A binder for this site on a MarR-family DNA-binding transcriptional regulator faces a problem of mixed chemistry. The surface spans helices, strands and a loop, with leucine, isoleucine and valine side chains lying among arginines, lysines and glutamates. Covering nonpolar groups is generally favorable, but taking water away from neighboring charges is costly unless they find new partners.

Target sequence: MDTQFSPGPGQLIQRMARMSNRWLEPRLQEMGLAVAQVPVFGALQQRGPLSQRELATLLHVEQPTMAQLLNRMERDGLIVRKPDPKDGRSSLISITLRALKRSEAARDVLMEGRQISLQGFTKAEVDTLQQLLQRMVDNMEEELGK

Starting minibinder, 77 residues: SGEFYYLFEGETREEYMERIRKSIVNAVAFIRDDPEVKELMEKKLKSLSDEEIFELYSKYEDMNEKSVEALIEDFKN

Co-folded model of the target and the binder:
Amino acid sequence: MDTQFSPGPGQLIQRMARMSNRWLEPRLQEMGLAVAQVPVFGALQQRGPLSQRELATLLHVEQPTMAQLLNRMERDGLIVRKPDPKDGRSSLISITLRALKRSEAARDVLMEGRQISLQGFTKAEVDTLQQLLQRMVDNMEEELGK
Amino acid sequence: SGEFYYLFEGETREEYMERIRKSIVNAVAFIRDDPEVKELMEKKLKSLSDEEIFELYSKYEDMNEKSVEALIEDFKN
């Protein structure tokens, strides 16, 4: 049982992430997705093919964790790999149509989860929350880059 | 910040479908790196309805060399 005293912003962020994942995971599983796969799909759709190292860096995930995730995704037909023509020791990773189909099916679930957590918020409150959270992310990214 | 958009957050339906079309072109180009194929895919995908695009997923979902060549031939005919 988690502590019930008044947590600070960092503890609330962690709690919200756990609760969001707990709500999303069974619903995404019905569509053939895992919560951990969603950011990978987003990155590959937005940036095109990327290496494992680029994905891990971009998504702030440790290399062994990213490797395990990508191996499972490849086994499930969600990505394909080929040797990087500019660096034969590295592979590039691309999304498949199976993954696109599953990410489309997940769209309503992801939007519903967002709406539940923001119920009763005004647009101005949502915009402010986003800006404040982004400032926290920017501060941590700067620190991690030292 | 370089934060990735969640797949559907803040997108209109038209922006989402444009991202889907571009993702399909990129997936095909990853397997078959040919500018003429890329142009064919871009033109053909723009002419398809949303439902027709989604039907491609069921037919060509594995994106191996055999499936990609079949898709290209289907679009040429």
């Amino acid at each position: 049982m988690d502590t019930q005293f008044s947590p600070g912003p960092g503890q609330l962020i962690q709690r919200m992430a756990r609760m969001s994942n707990r709500w999303l995971e069974p619903r995404l599983q019905e569509m053939g997705l895992a919560v951990a796969q969603v950011p990978v799909f987003g990155a590959l759709q937005q940036r095109g093919p990327l290496s494992q190292r680029e994905l891990a860096t971009l998504l702030h995930v440790e290399q062994p964790t990213m490797a395990q995730l990508l191996n499972r995704m490849e086994r499930d037909g969600l990505i394909v790999r080929k040797p990087d023509p500019k660096d034969g020791r590295s592979s590039l990773i691309s999304i498949t149509l199976r993954a696109l189909k599953r990410s489309e099916a997940a769209r309503d679930v992801l939007m519903e989860g967002r709406q539940i957590s923001l119920q009763g918020f005004t647009k101005a409150e949502v915009d402010t929350l986003q800006q404040l959270l982004q400032r926290m992310v920017d501060n941590m990214e700067e620190e991690l880059g030292k | 910040s370089g934060e990735f958009y969640y797949l559907f957050e803040g997108e209109t339906r038209e922006e989402y479908m444009e991202r889907i079309r571009k993702s399909i072109v990129n997936a095909v180009a990853f397997i078959r790196d040919d500018p003429e194929v890329k142009e064919l895919m871009e033109k053909k995908l723009k002419s398809l309805s949303d439902e027709e695009i989604f039907e491609l997923y069921s037919k060509y979902e594995d994106m191996n060399e055999k499936s990609v060549e079949a898709l290209i031939e289907d679009f040429k005919n």

All structures and outcomes here come from computed predictions of the interface, and no affinity has been measured. Each trial mutates the incumbent, the best design so far, and is judged against it.

## Trial 1: Position 30

Phe30→Arg, in binder helix 2, is predicted to be severely damaging. The phenylalanine lies against target Pro49 and the strand residues Val80, Arg81, Lys82, Leu92, Ile93 and Ser94, with a backbone hydrogen bond to Lys82. The arginine variant cannot be placed reliably, so its contacts are unknown. A positive charge plausibly suits neither the nonpolar parts of this patch nor its basic residues. The starting design remains the incumbent.

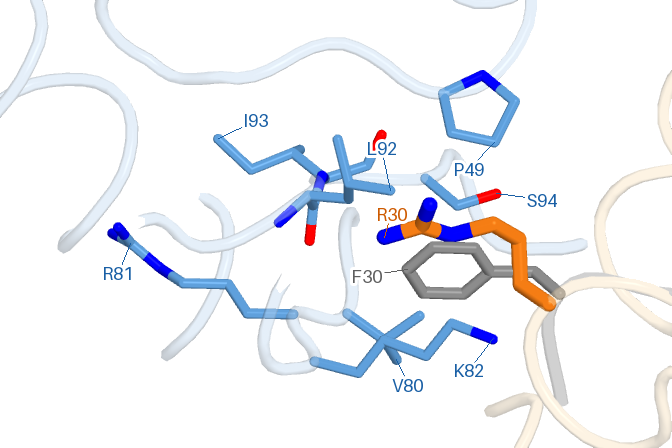
Phe30→Arg overlaid on the earlier pose, with the old side chain gray, the new one orange, and target residues including Val80, Lys82 and Leu92 blue. In every panel, a dashed line is a polar contact in that particular model; the text follows the consensus of the predictions, so the two can differ.

## Trial 2: Positions 6 and 57

Tyr6→Glu in helix 1 and Tyr57→Ile in helix 4 give a large predicted gain, and both are carried forward. Position 6 goes from having no stable partner to grazing target Met111 and Arg114. Ile57 keeps the tyrosine's contacts with target Leu100 and Lys101 but gives up Leu97, while binder Glu61 switches its salt bridge from target Arg98 to Lys101. A compact aliphatic group may fit this target helix better, though the two mutations' effects cannot be separated here.

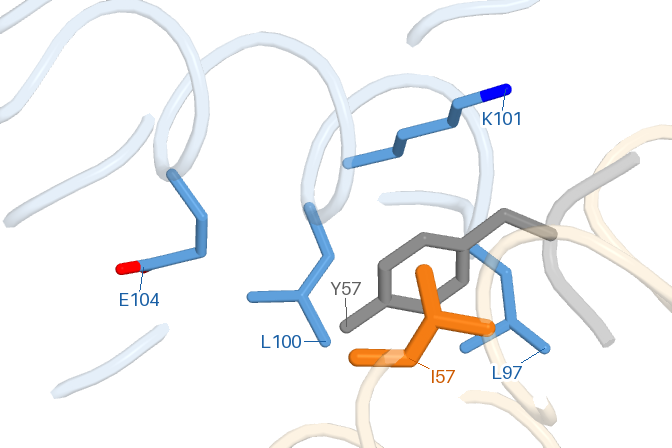
Tyr57→Ile beside target Leu97, Leu100, Lys101 and Glu104.

## Trial 3: Position 4

Phe4→Tyr, in helix 1, is predicted to be neutral and is not kept. Although Phe4 meets the target in the starting design, it has no persistent contact in the incumbent, and tyrosine only brushes target Pro39. The added hydroxyl apparently finds nothing useful to do. Binder Glu61 loses its backbone hydrogen bond to target Arg98 without evident cost.

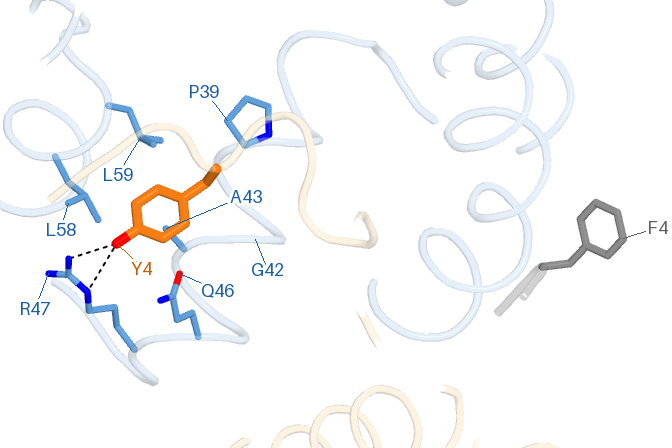
Phe4→Tyr near target Pro39, Ala43 and Gln46, with the old binder overlaid on the new pose.

## Trial 4: Position 63

Met63→Lys, in a binder loop, is expected to reduce affinity, so methionine stays. Its flexible, nonpolar side chain rests on target Leu97, whereas lysine finds no lasting partner. The backbone bond between binder Glu61 and target Arg98 also disappears. A charged tip is probably a poor cover for leucine, and new packing of binder Ile24 on target Leu100 does not make up the loss.

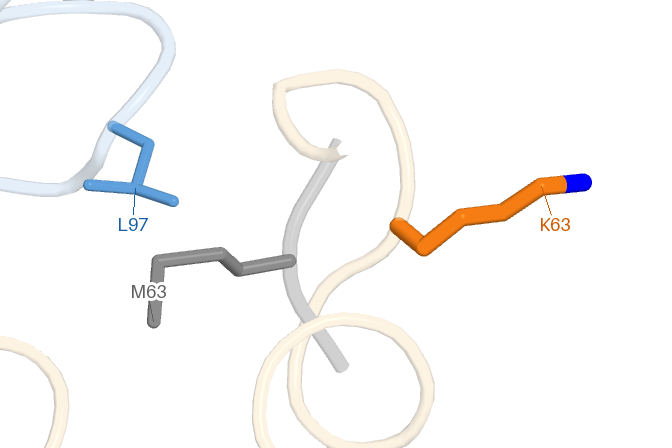
Met63→Lys beside target Leu97.

## Trial 5: Positions 6 and 27

Glu6→Tyr with Ala27→Ser is predicted to be tolerated, leaving the incumbent in place. The binder shifts, setting Tyr6 against target Val38, Gly42, Gln45, Ser103 and Leu110, and its own Tyr5 against target Pro39 and Leu59. In helix 2, Ser27 hydrogen-bonds to the backbone of target Ile95, a residue that alanine only skims. These added contacts bring no net gain, for reasons the model leaves unclear.

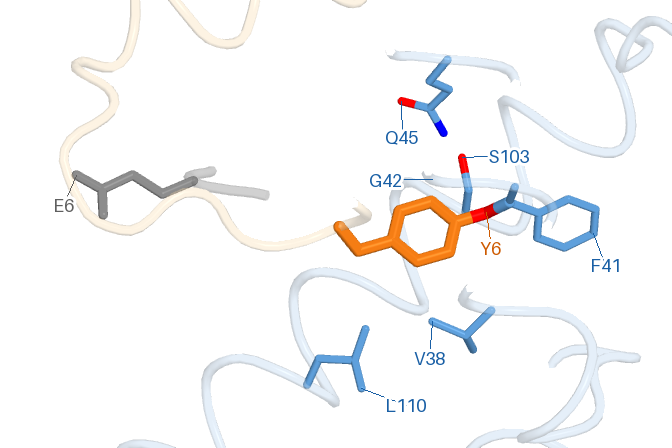
Glu6→Tyr near target Val38, Gly42, Gln45 and Leu110, with the old binder overlaid on the new pose.

## Trial 6: Position 23

Ser23→Thr, in helix 2, is computed to be favorable and joins the incumbent. Serine contacts target Leu100, while threonine reaches both Leu100 and Gln45. Threonine keeps the hydroxyl and adds a methyl group, which may fill space between these two target residues. Binder Leu7 also gains a backbone hydrogen bond to target Arg114.

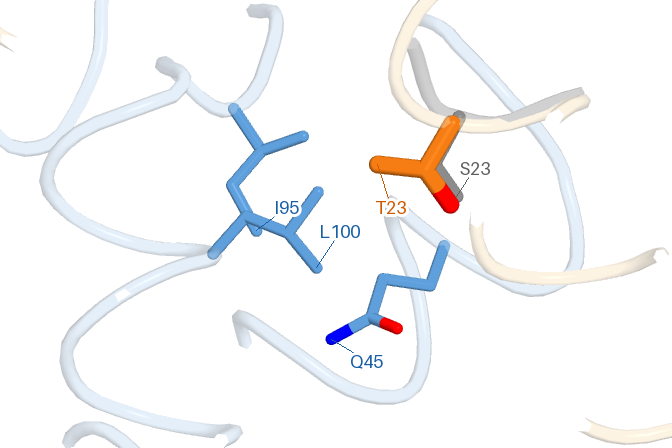
Ser23→Thr among target Gln45, Ile95 and Leu100.

## Trial 7: Position 30

Phe30→Leu is a predicted loss, and phenylalanine is retained. Leucine still covers much of the strand patch but loses target Pro49, Arg81 and the backbone bond to Lys82. Binder Leu7 also loses its bond to target Arg114, while binder Thr23 and Asn26 pick up target Ile95 and Pro49, respectively. Together with the arginine result, this suggests that the patch prefers a side chain that is broad as well as nonpolar.

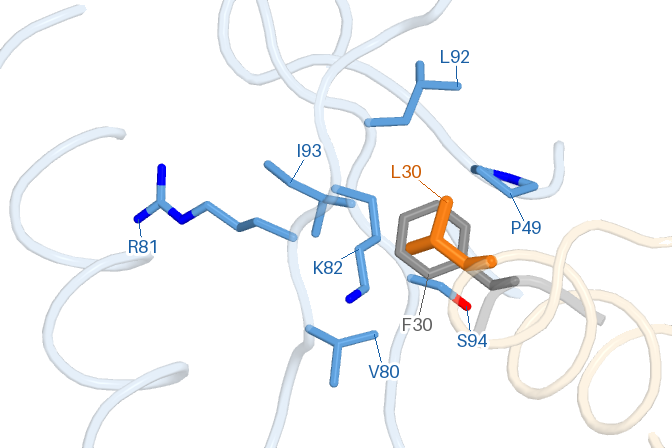
Phe30→Leu against target Pro49, Val80, Arg81, Lys82 and Leu92.

## Trial 8: Positions 4 and 6

Phe4→Gln and Glu6→Tyr together are computed to be neutral, and neither is kept. Gln4 lightly touches target Gln46 where phenylalanine had no stable contact, and position 6 trades a glancing contact with target Arg107 for one with Arg114. Target Glu104 gains a salt bridge to binder Arg19 but loses contact with binder Phe54, and binder Leu7 loses its backbone bond. These changes may offset one another.

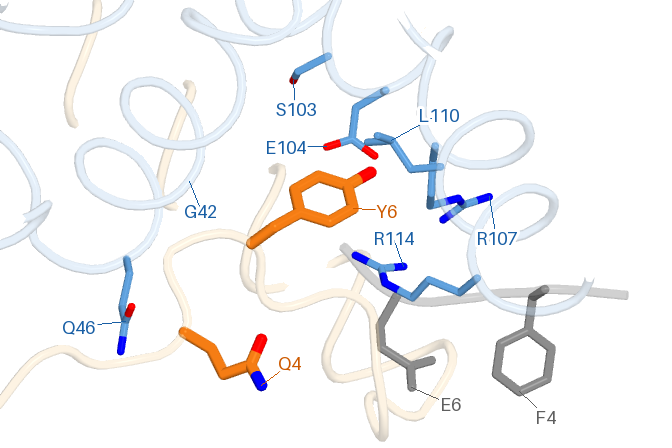
Phe4→Gln and Glu6→Tyr near target Gln46, Arg107 and Arg114, with the old binder overlaid on the new pose.

## Trial 9: Position 9

Glu9→Arg, in the loop after helix 1, leaves predicted affinity about unchanged and is set aside. The pose moves, and binder Tyr16 loses a hydrogen bond to target Glu104. Either side chain at position 9 only grazes target Gln130, which may explain why reversing the charge matters so little.

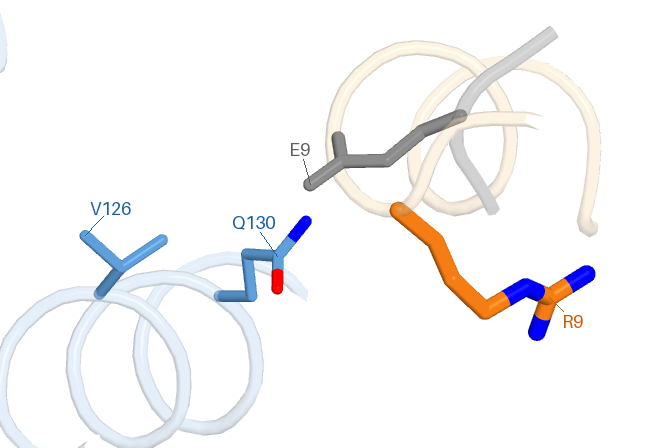
Glu9→Arg near target Val126 and Gln130.

## Trial 10: Positions 5 and 60

Tyr5→Ile with Tyr60→Met is predicted to be neutral, so the incumbent stands. In helix 1, position 5 exchanges a faint contact with target Met111 for equally faint ones with Pro39, Gly42 and Arg114. In helix 4, position 60 stays at the fringe of target Leu97. Despite some rearranged contacts elsewhere, neither aromatic ring appears essential.

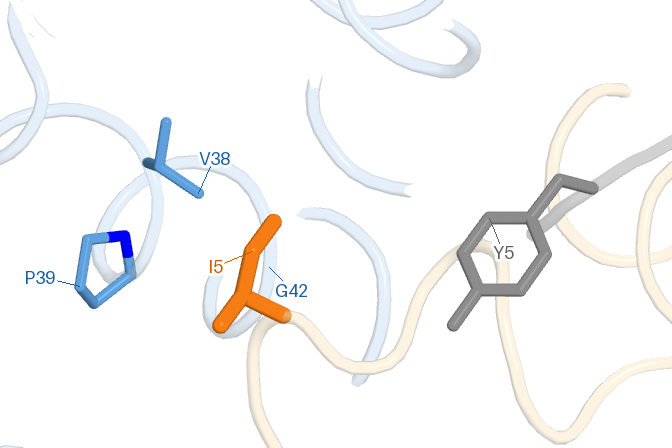
Tyr5→Ile near target Val38, Pro39 and Gly42, with the old binder overlaid on the new pose.

## Trial 11: Positions 16 and 60

Tyr16→Arg with Tyr60→Trp is expected to enhance affinity, and both enter the incumbent. In helix 2, Arg16 replaces tyrosine's hydrogen bond to target Glu104 with a salt bridge, and still lies against target Arg107 despite their like charges. Trp60, like tyrosine, hardly reaches target Leu97. Elsewhere a few contacts lapse, while binder Phe4 settles onto target Pro39, Gly42 and Ala43. The salt bridge is a plausible contributor, but neither mutation is tested alone.

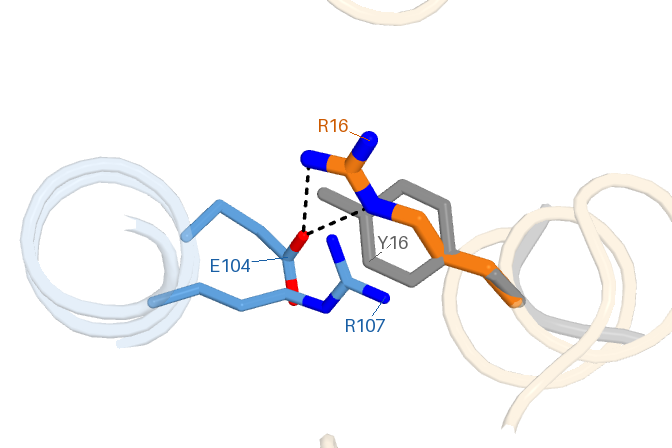
Tyr16→Arg beside target Glu104 and Arg107.

## Trial 12: Position 57

Ile57→Val is predicted to be tolerated without gain, so isoleucine stays. Valine, one carbon smaller, keeps contact with target Lys101 but no longer reaches Leu100. That contact seems dispensable here, with either branched aliphatic side chain sufficient.

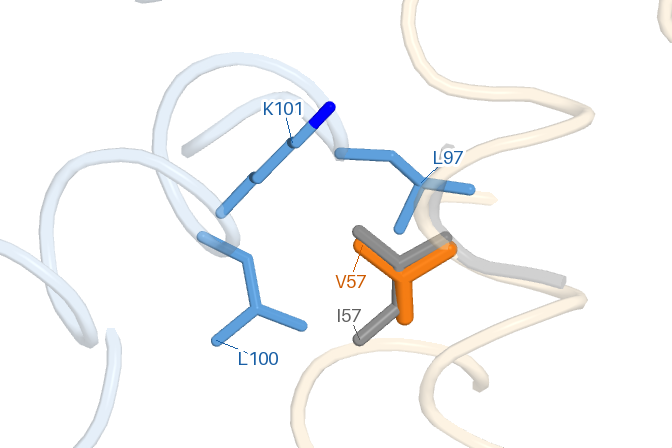
Ile57→Val beside target Leu97, Leu100 and Lys101.

## Trial 13: Position 7

Leu7→Phe, in helix 1, brings neither a predicted gain nor a loss and is not adopted. Leucine merely brushes target Gly42, whereas the ring lies against Gly42, Gln45 and Gln46. Binder Tyr5 and Arg19 also gain packing on target Leu110 and Gln45, respectively. As in trial 5, the contacts do not explain why the extra packing goes unrewarded.

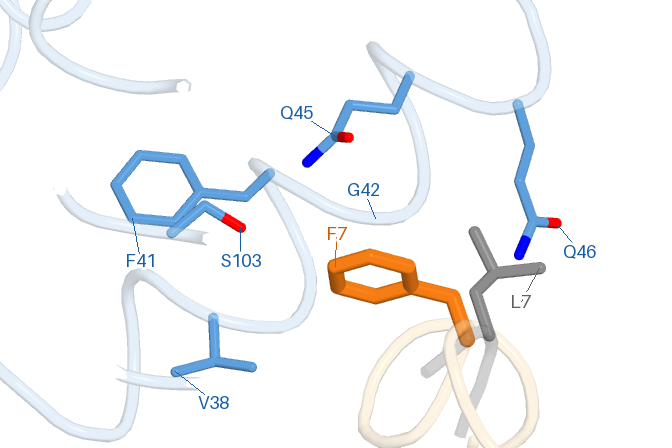
Leu7→Phe near target Gly42, Gln45 and Gln46.

## Trial 14: Positions 16 and 60

Arg16→Glu with Trp60→Tyr is computed to be neutral, and the incumbent is unchanged. Glutamate mirrors arginine's arrangement, forming a salt bridge with target Arg107 while sitting near the like charge of Glu104. Position 60 remains marginal to target Leu97. Because the target offers both signs side by side, either charge at position 16 can apparently find a partner.

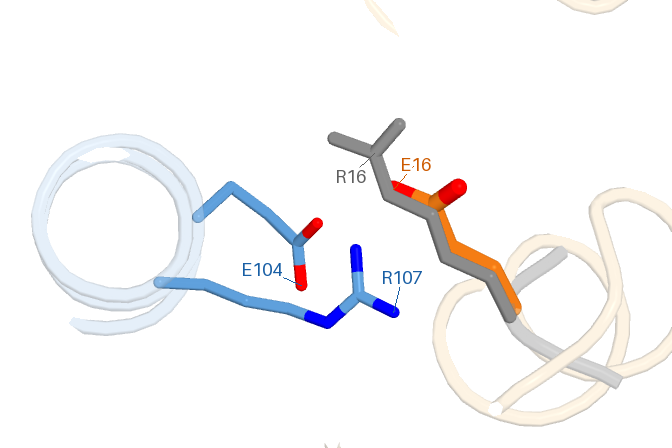
Arg16→Glu beside target Glu104 and Arg107.

## Trial 15: Position 11

Glu11→Asp, in the loop before helix 2, is predicted to be neutral and is not carried forward. The shorter side chain loses the salt bridge to target Arg107 and keeps only a slight touch. That bridge may be worth little, as is common for ion pairs on flexible loops.

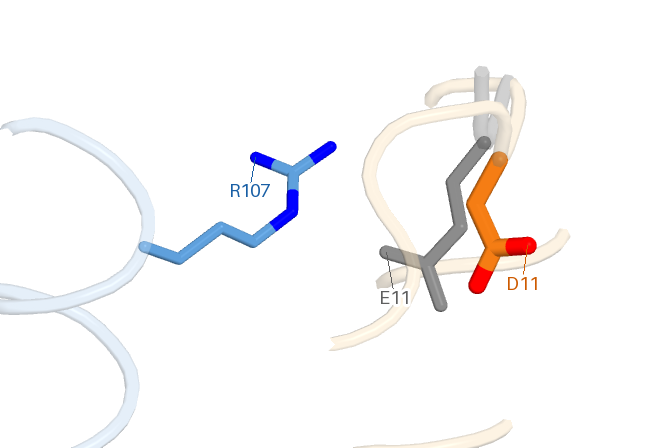
Glu11→Asp beside target Arg107.

## Trial 16: Position 16

Arg16→Asp is expected to leave affinity much the same, so arginine remains. The bridge to target Glu104 gives way to a like-charge approach, while aspartate packs and pairs with target Arg107. With position 60 held constant, this supports the inference that either charge serves at position 16.

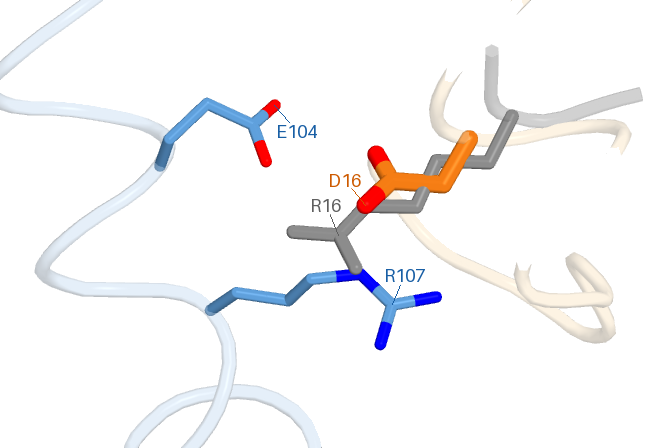
Arg16→Asp beside target Glu104 and Arg107.

## What the predictions favor

The best design is the incumbent from trial 11, which carries Tyr6→Glu, Tyr16→Arg, Ser23→Thr, Tyr57→Ile and Tyr60→Trp. It shows a large predicted gain over the start, and its interface is modelled with confidence.

Final sequence: SGEFYELFEGETREERMERIRKTIVNAVAFIRDDPEVKELMEKKLKSLSDEEIFELISKWEDMNEKSVEALIEDFKN

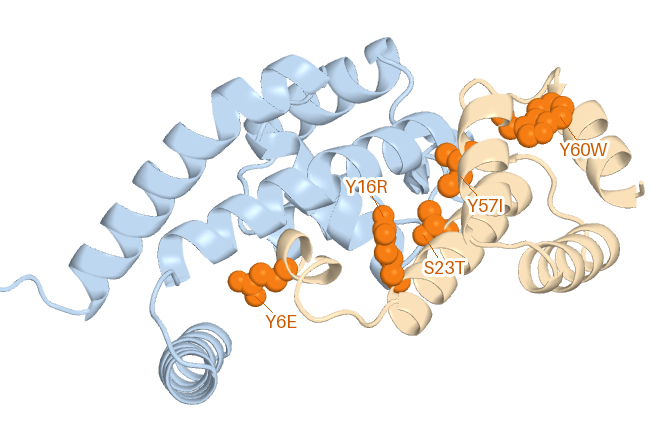
The final complex, with the target pale blue, the binder pale orange, and side chains that differ from the start as orange spheres.

The predictions favor a broad aromatic side chain at binder position 30, covering target Pro49 and the adjoining strands. They also favor threonine at 23, touching target Gln45 and Leu100, and nonpolar methionine at 63 on target Leu97. Isoleucine or valine suits position 57 beside target Lys101, and a charge of either sign suits position 16 beside target Glu104 and Arg107, although the gains involving these two positions come from paired mutations. Binder Glu61 and Asp62, never varied, supply acidic partners for target Lys101 and Arg98.

The changes to avoid, by these predictions, are arginine or the smaller leucine at position 30 and lysine at 63. Extra packing from helix 1 and changes to the charged loop after it offer little, so the priority is well-fitted nonpolar contact with the target's strand patch and the helix bearing its Leu97 and Leu100.